User: An exposed leucine on one strand of a bacterial cation transporter meets both chains of an antibody Fv. How do swaps in the antibody affect that interface?

The target: MGKNIKEIKFQAEGITCTACAIDMENILLDKKGVLDVSVSYMEGLINICYAPDEIDRRDIIYNLRKLGLKIKPLSG

The starting Fv: VH: QVQLQQSGAELVRPGASVTLSCKASGYTLTIYNIHWVKQTPVHGLEWIGTIRLKYGLTAYNQKFKGKAILTAGKSSSTAYMELRSLTSEDSAVYYCTGKFNLLFYWGQGTLVTVSA VL: DVVMTQTPLSLPVSLGDQASISCRSSQSDPLKILFAEYHWYLQKPGQSPNLLIYKVSNRVSGVPDRFSGSGSGTDFTLKISRVEAEDLGVYFCSQHLSYRLTFGGGTKLEIK

Computed backbone of the complex, before any changes:
């Protein structure tokens, strides 16, 4: 079963500046199993692309909350 | 000073394989992903795939699955792209590009010429 | 698959002219439209693409203020208020969405 990449999107409160958004991207990108991260200060939006075989949804949410973010999942 | 340094031009025969390299220098913490892009006059710029340097996690454009294989060096500073079963359609300039602090940085490109 | 459509394909100008280049994304999913990031590049002969504008309207440091980007949703524009010789080359728009990149077909800015 080759590698499977999933995406999860959030609306977030607690992003206070563009530099803060970049720092959050870098922290999340350093996690094993994370392929790409986009954190938008202006829109309060977060997108995370990840391999579920290496990191699960609970770990992603945990790491977002550790950053001090109040998050709400977005569904397509 | 983020720089992406690509390997030199390749002249290869049909049916062979070639491996191109892209070394990120200056700041290893600054480039987490390397994207590979093909440029031809006919198709313009086409995204091939993306590799996460630290852990080697990859994702591909479906068009290039089986043609291109992306890997990362153990130092997490060099990305490699193997192009398999070369044909004249693979003749192109190949770029690597990576994002740091909202900006995309590009390598200088590697010309691959497939000629009998 | 998303297609980025650039117009015009060729834009002949005299030095000092204004120039305008349009880019449209075929993306239709409202959530993906919201997350997509749009950029502009200039590629001079024999060079790699060089980032001019990121996230629609932000000039890269060192890019002259005669370059401006605008747009929203799926429609974006690059304007050059007074074309100089160093501005000649091929302009590309691009979309970064998740881990994927998509590029427009290019616009060649050239002397009449």
């Amino acid at each position: 079963m080759g590698k499977n990449i999933k995406e999860i999107k959030f609306q977030a409160e607690g992003i206070t500046c563009t530099a803060c958004a970049i720092d959050m991207e870098n922290i999340l990108l350093d996690k094993k199993g994370v392929l790409d991260v986009s954190v938008s200060y202006m829109e309060g939006l977060i997108n995370i692309c990840y391999a579920p075989d290496e990191i699960d949804r609970r770990d992603i949410i945990y790491n977002l909350r550790k950053l001090g973010l109040k998050i709400k999942p977005l569904s397509g | 000073q983020v720089q992406l340094q690509q390997s030199g031009a390749e002249l290869v025969r049909p049916g062979a394989s070639v491996t191109l390299s892209c070394k990120a220098s200056g700041y290893t913490l600054t480039i987490y992903n390397i994207h590979w892009v093909k440029q031809t006059p006919v198709h313009g710029l086409e995204w091939i795939g993306t590799i996460r340097l630290k852990y080697g996690l990859t994702a591909y454009n479906q068009k290039f699955k089986g043609k291109a294989i992306l890997t990362a060096g153990k130092s997490s500073s060099t990305a490699y792209m193997e192009l398999r079963s070369l044909t004249s359609e693979d003749s192109a300039v190949y770029y690597c590009t990576g994002k740091f602090n909202l900006l995309f940085y590009w390598g200088q490109g590697t010309l691959v010429t497939v000629s009998a | 698959d998303v297609v980025m459509t650039q117009t015009p394909l060729s834009l002949p100008v005299s030095l000092g002219d204004q120039a305008s280049i349009s880019c449209r994304s075929s993306q239709s999913d409202p959530l993906k439209i919201l997350f997509a990031e749009y950029h502009w590049y200039l590629q001079k002969p024999g060079q790699s693409p060089n980032l001019l504008i990121y996230k629609v309207s932000n000039r890269v440091s060192g890019v002259p203020d005669r370059f401006s980007g605008s747009g929203s949703g799926t429609d974006f524009t690059l304007k050059i208020s007074r074309v100089e010789a160093e501005d000649l080359g091929v302009y590309f728009c691009s979309q970064h969405l998740s881990y994927r990149l998509t590029f427009g077909g290019g616009t060649k800015l050239e002397i009449k």

Model: All structures and binding changes here come from a computer model's assessment of predicted interfaces, not from measurement. That leucine is Leu35. Numbering runs sequentially along each chain, and residues not labelled heavy-chain or light-chain belong to the target.

User: Light-chain Ser98 hydrogen-bonds to Glu7 and Asn47. What does p.Ser98Arg do?

Model: It is strongly disfavored by the calculation. No reliable complex emerges, perhaps because arginine is too long for this spot.

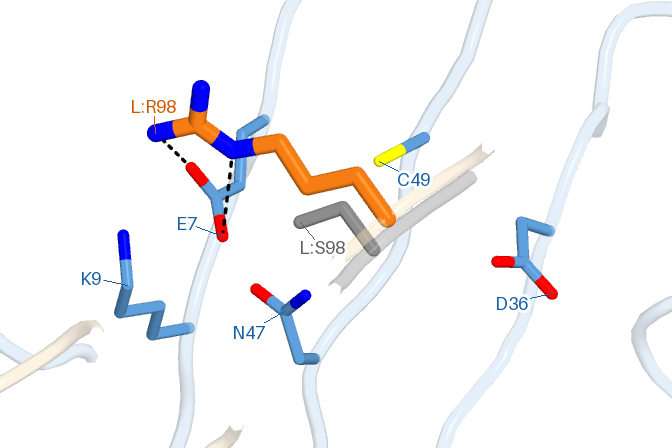
Light-chain p.Ser98Arg near Glu7 and Asn47, with the old side chain gray, the new one orange and target residues blue. Each close-up shows one of several predicted models, with close polar atoms joined by dashes; the discussion ignores those that don't recur across predictions.

User: Light-chain Tyr99 lies against Ile5, Leu35 and Cys49, and its backbone bonds to Asp36. And p.Tyr99Asn?

Model: It is predicted to bind much more weakly. Asparagine reaches only Leu35, probably leaving this hydrophobic patch poorly covered.

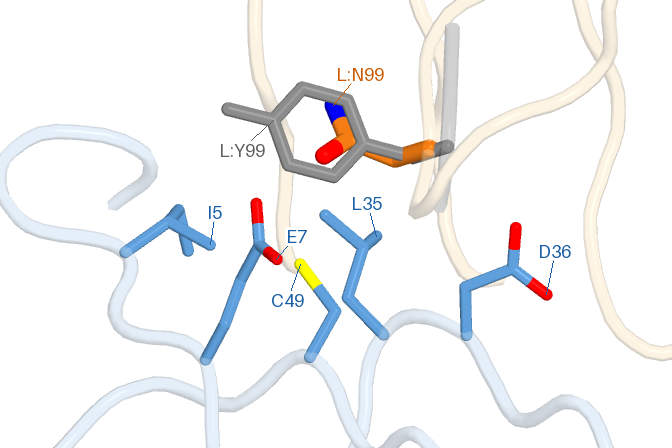
Light-chain p.Tyr99Asn near Ile5, Leu35 and Cys49.

User: Light-chain Leu34 touches Leu45. How does p.Leu34Tyr fare?

Model: It underperforms in silico. Tyrosine keeps Leu45, touches Glu43 and hydrogen-bonds to Ser40, so the added contacts leave the decline unexplained.

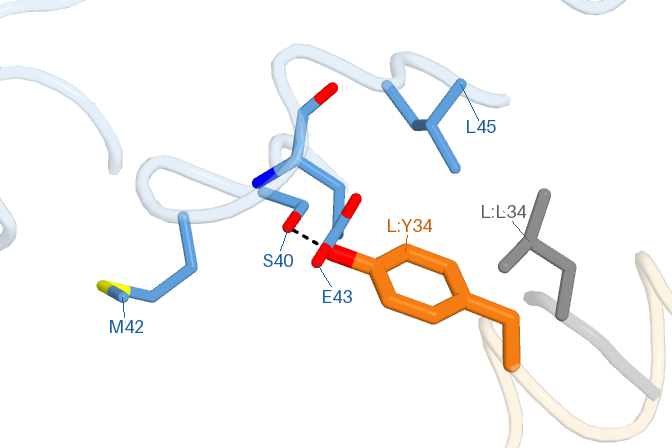
Light-chain p.Leu34Tyr near Ser40, Glu43 and Leu45.

User: Heavy-chain Lys99 has no lasting target contact. What about p.Lys99Arg?

Model: The swap is predicted to improve binding, and this design becomes the current lead. Arginine forms a salt bridge with Glu25 and bonds to the Val37 backbone. Its broad guanidinium group likely spans partners that lysine cannot hold.

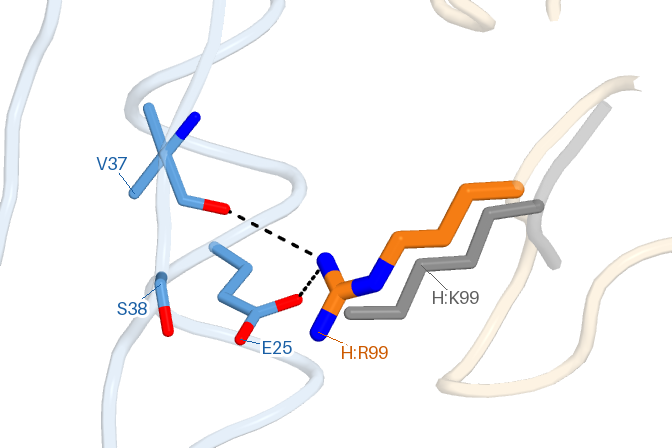
Heavy-chain p.Lys99Arg near Glu25 and Val37.

User: In that design, light-chain Tyr99 contacts Ile5, Leu35, Asp36 and Cys49. What does p.Tyr99Asn do here?

Model: The calculation again disfavors it heavily. Only the Leu35 contact survives, and heavy-chain Asn33 loses a bond to Asp36, suggesting that the ring also steadies its surroundings.

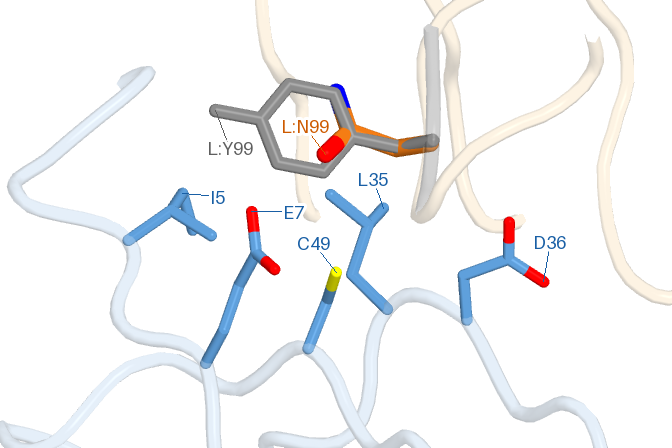
Light-chain p.Tyr99Asn near Ile5, Leu35, Asp36 and Cys49.

User: Heavy-chain Tyr55 bonds to the Asp30 backbone and leans on Lys32. What follows from p.Tyr55Val?

Model: Predicted binding is far weaker, with no dependable placement of the Fv. Valine presumably lacks both the reach and the hydroxyl needed at this helix end.

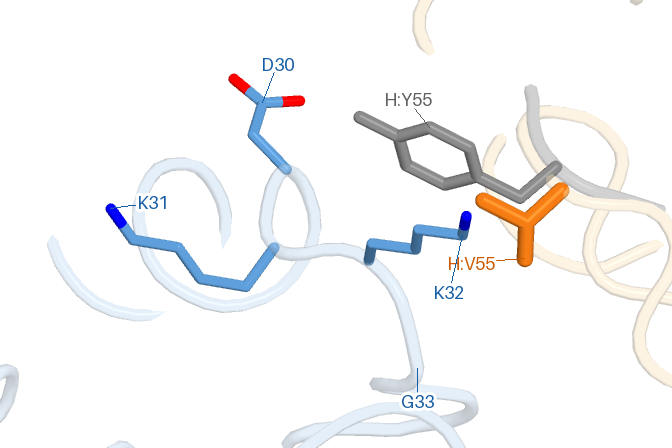
Heavy-chain p.Tyr55Val near Asp30 and Lys32.

User: Heavy-chain Arg52 touches Leu29 and bonds to the backbones of Leu29 and Val34. How about p.Arg52Asn?

Model: It outperforms the current lead in silico and replaces it. Asparagine only grazes Leu29, Val34 and Leu35, so contacts don't explain the gain. Possibly a bulky, charged side chain is costly to bury here.

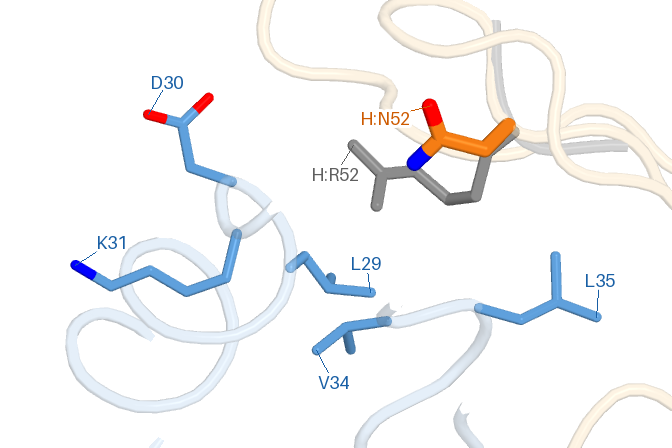
Heavy-chain p.Arg52Asn near Leu29, Val34 and Leu35.

User: The next step combines heavy-chain p.Tyr32Phe/p.Thr50Ile/p.Tyr55Ala with light-chain p.Tyr99Gly. Heavy-chain Tyr32 covers Asn26, Leu29 and Asp30, heavy-chain Thr50 skims Leu35, and heavy-chain Tyr55 holds Asp30 through Lys32. Light-chain Tyr99 covers its Ile5 patch. The result?

Model: Together they are predicted to impair binding severely. Heavy-chain Phe32 keeps the old contacts and heavy-chain Ile50 settles against Leu35, but heavy-chain Ala55 loses touch and light-chain Gly99 makes only a backbone bond to Asp36. Losing those two rings is a plausible cause, though no swap is isolated.

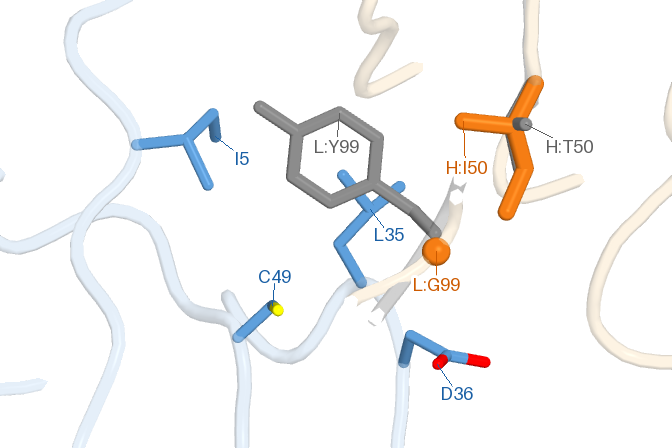
Light-chain p.Tyr99Gly and heavy-chain p.Thr50Ile near Ile5, Leu35 and Cys49.

User: What about heavy-chain p.Tyr32Lys/p.Thr58Ala/p.Leu102Asp with light-chain p.Ser98Gly? Heavy-chain Tyr32 still covers Asn26, Leu29 and Asp30, heavy-chain Thr58 brushes the N-terminus and Leu35, and heavy-chain Leu102 touches Ile22. Light-chain Ser98 bonds to Glu7 and Asn47.

Model: The set is favored by the calculation and becomes the current lead. Heavy-chain Lys32 keeps the helix contacts and forms a salt bridge with Asp30, while heavy-chain Lys54 loses its own. Heavy-chain Ala58 pairs backbone to backbone with Lys3, and heavy-chain Asn52 now bonds to the Leu29 and Val34 backbones.

These gains may outweigh the apparent costs: heavy-chain Asp102 sits near the like-charged Glu25, and light-chain Gly98 gives up serine's bonds. No single swap can take the credit.

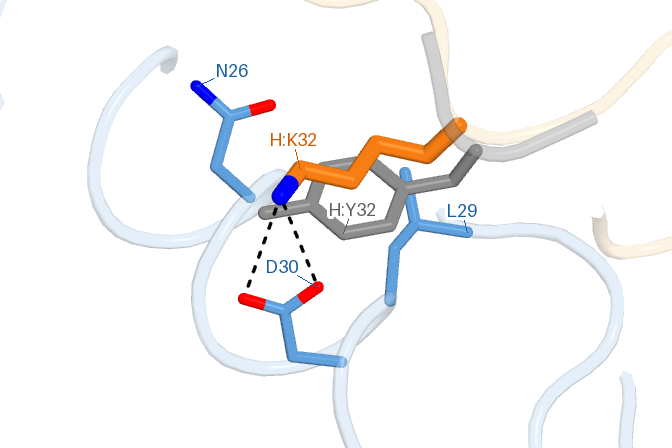
Heavy-chain p.Tyr32Lys near Asn26, Leu29 and Asp30.

User: Consider light-chain p.Leu34Tyr/p.Phe35Trp/p.Gly98Leu/p.Tyr99Met. In that chain, Leu34 touches target Leu45, Phe35 spans target Lys9, Leu45 through Asn47 and Leu74, Gly98 makes only faint contact, and Tyr99 covers the target's Ile5 patch. What happens?

Model: This combination underperforms badly in silico. Light-chain Tyr34 keeps Leu45, light-chain Trp35 loses Ile46, and light-chain Met99 loses Asp36. Light-chain Leu98 presses widely against the sheet, the Fv shifts, and heavy-chain Lys32 slips off Asn26 and Asp30. Added bulk may displace the antibody, but the blame cannot be divided.

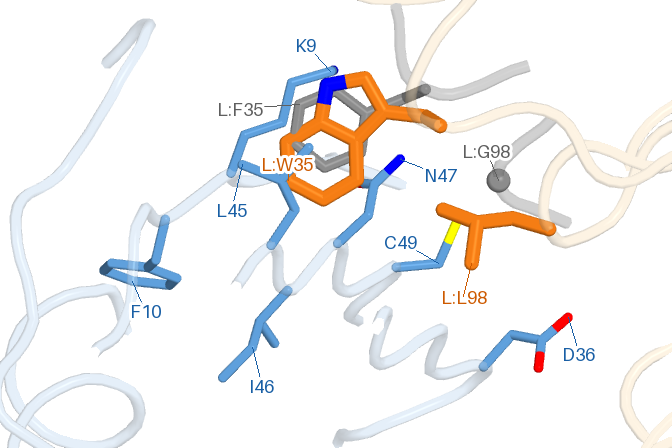
Light-chain p.Phe35Trp/p.Gly98Leu near Lys9, Leu45, Asn47 and Cys49.

User: Light-chain Gly98 just skims Glu7, Asp36, Asn47 and Cys49. And p.Gly98Val alone?

Model: It is predicted to bind far more weakly. Valine meets Asn47 and Cys49, but the heavy-chain contacts of Ala58 with Lys3 and Phe100 with Ile22 disappear. Even a modest branched side chain seems to act as a wedge.

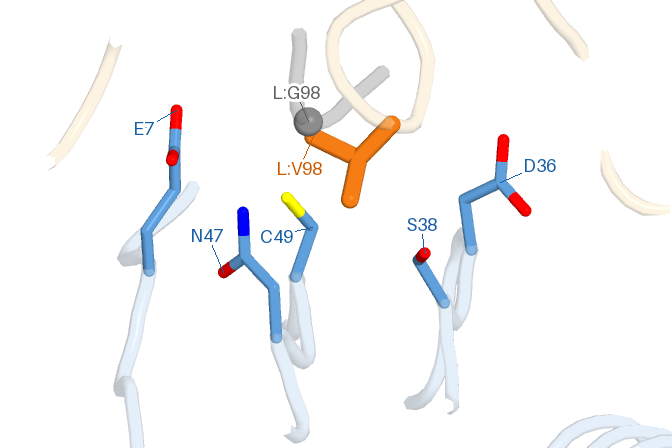
Light-chain p.Gly98Val near Asn47 and Cys49.

User: Heavy-chain Ala59 rests on Ile5. What comes of p.Ala59Gln?

Model: The calculation disfavors it sharply and yields no trustworthy arrangement. Glutamine is probably too large and polar for this close hydrophobic contact.

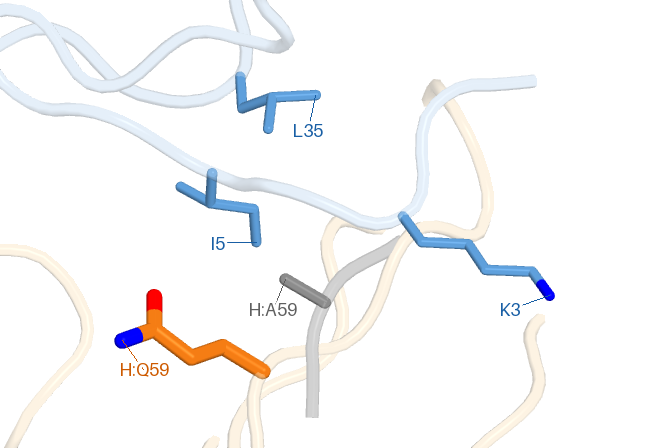
Heavy-chain p.Ala59Gln near Lys3, Ile5 and Leu35.

User: Heavy-chain Leu57 nestles among Lys3, Ile5, Gly33, Val34, Leu35 and Ala51. What about p.Leu57Asn?

Model: A large loss of binding is predicted. Asparagine trades those contacts for a hydrogen bond to Glu54, and the neighboring backbone pairing with Lys3 goes too. Though similar in size to leucine, an amide likely suits this greasy hollow poorly.

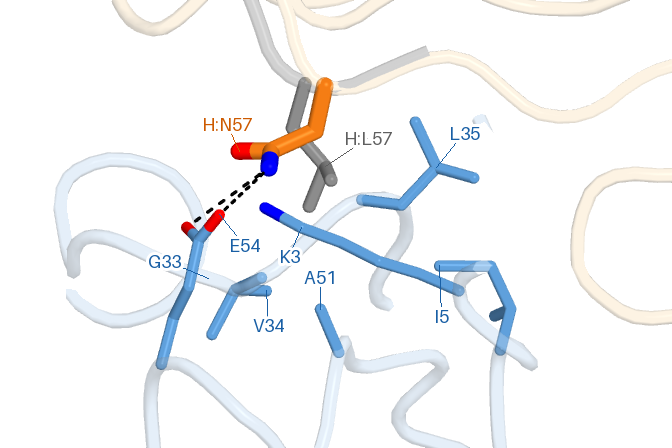
Heavy-chain p.Leu57Asn near Ile5, Leu35, Ala51 and Glu54.

User: Heavy-chain Asn33 bonds to Asp36 and the Leu35 backbone. How does p.Asn33Tyr compare?

Model: It greatly underperforms the current lead in silico, and its placement is uncertain. A ring probably cannot fit where the compact amide bonds to the strand.

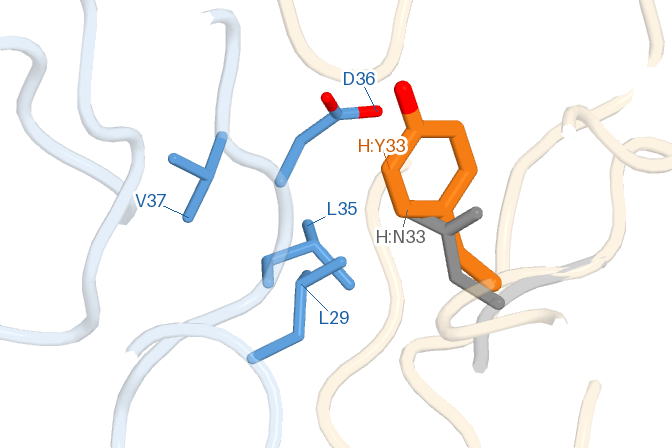
Heavy-chain p.Asn33Tyr laid onto the earlier design's pose, near Leu35 and Asp36.

User: Back at light-chain Gly98, with its faint sheet contacts, what does p.Gly98Gln do?

Model: It is predicted to impair binding greatly. Glutamine bonds to Glu7 and touches Cys49, but the heavy-chain bonds from Asn33 to Asp36 and from Ala58 to Lys3 are lost. As with arginine and valine, size is the likely problem.

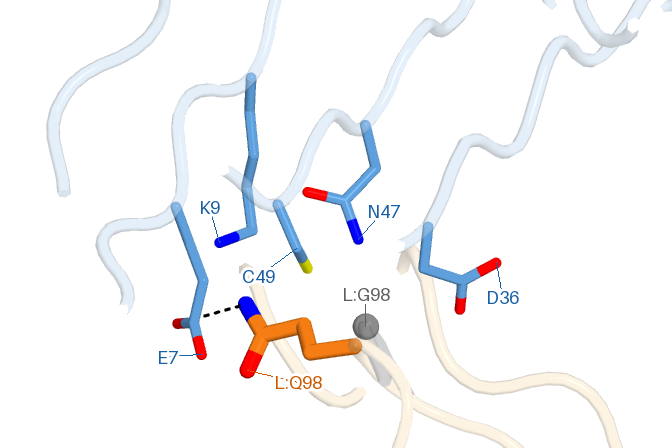
Light-chain p.Gly98Gln near Glu7 and Cys49.

User: Heavy-chain Asn101 touches Ile22. And p.Asn101Leu?

Model: The calculation disfavors it. Leucine still touches Ile22, but heavy-chain Phe100 no longer does, so the swap may disturb the loop's fit.

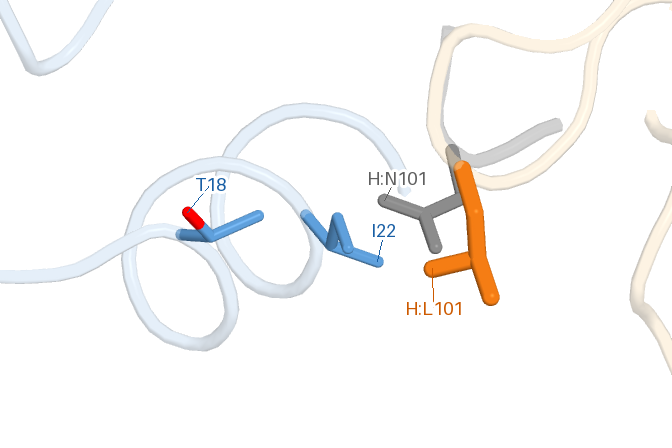
Heavy-chain p.Asn101Leu near Thr18 and Ile22.

User: Which design comes out best overall?

Model: The one carrying heavy-chain p.Tyr32Lys/p.Arg52Asn/p.Thr58Ala/p.Lys99Arg/p.Leu102Asp and light-chain p.Ser98Gly. It is predicted to bind far more tightly than the start, with a confidently modelled interface.

Its sequence: VH: QVQLQQSGAELVRPGASVTLSCKASGYTLTIKNIHWVKQTPVHGLEWIGTINLKYGLAAYNQKFKGKAILTAGKSSSTAYMELRSLTSEDSAVYYCTGRFNDLFYWGQGTLVTVSA VL: DVVMTQTPLSLPVSLGDQASISCRSSQSDPLKILFAEYHWYLQKPGQSPNLLIYKVSNRVSGVPDRFSGSGSGTDFTLKISRVEAEDLGVYFCSQHLGYRLTFGGGTKLEIK

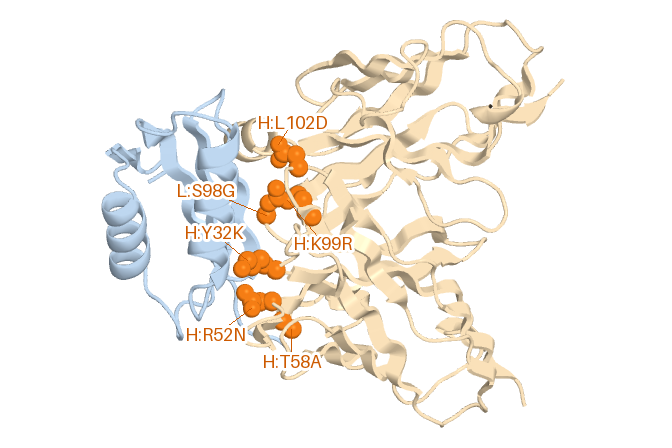
The whole final complex, with the target pale blue, the Fv pale orange and side chains that differ from the start as orange spheres.

User: What does this target want from a binder?

Model: The predictions favor hydrophobic cover around Ile5 and Leu35, supplied by heavy-chain Leu57 and light-chain Tyr99. Light-chain Leu34 and Phe35 extend that cover to Leu45.

They also favor hydrogen bonds to the exposed backbone from Leu29 to Val37, using compact amides at heavy-chain 33 and 52 and tyrosine at heavy-chain 55. The acidic helix suits positive partners: heavy-chain Arg99 bridges Glu25 and, in the final design, Asp36. Heavy-chain Lys32 pairs with Asp30, although its benefit is not isolated.

Where the surfaces come close, the calculation prefers small residues, with alanine at heavy-chain 59 and glycine or serine at light-chain 98. It argues against bulk at those positions or at heavy-chain 33, against shrinking heavy-chain Tyr55 or light-chain Tyr99, and against trading hydrophobic burial for a peripheral hydrogen bond.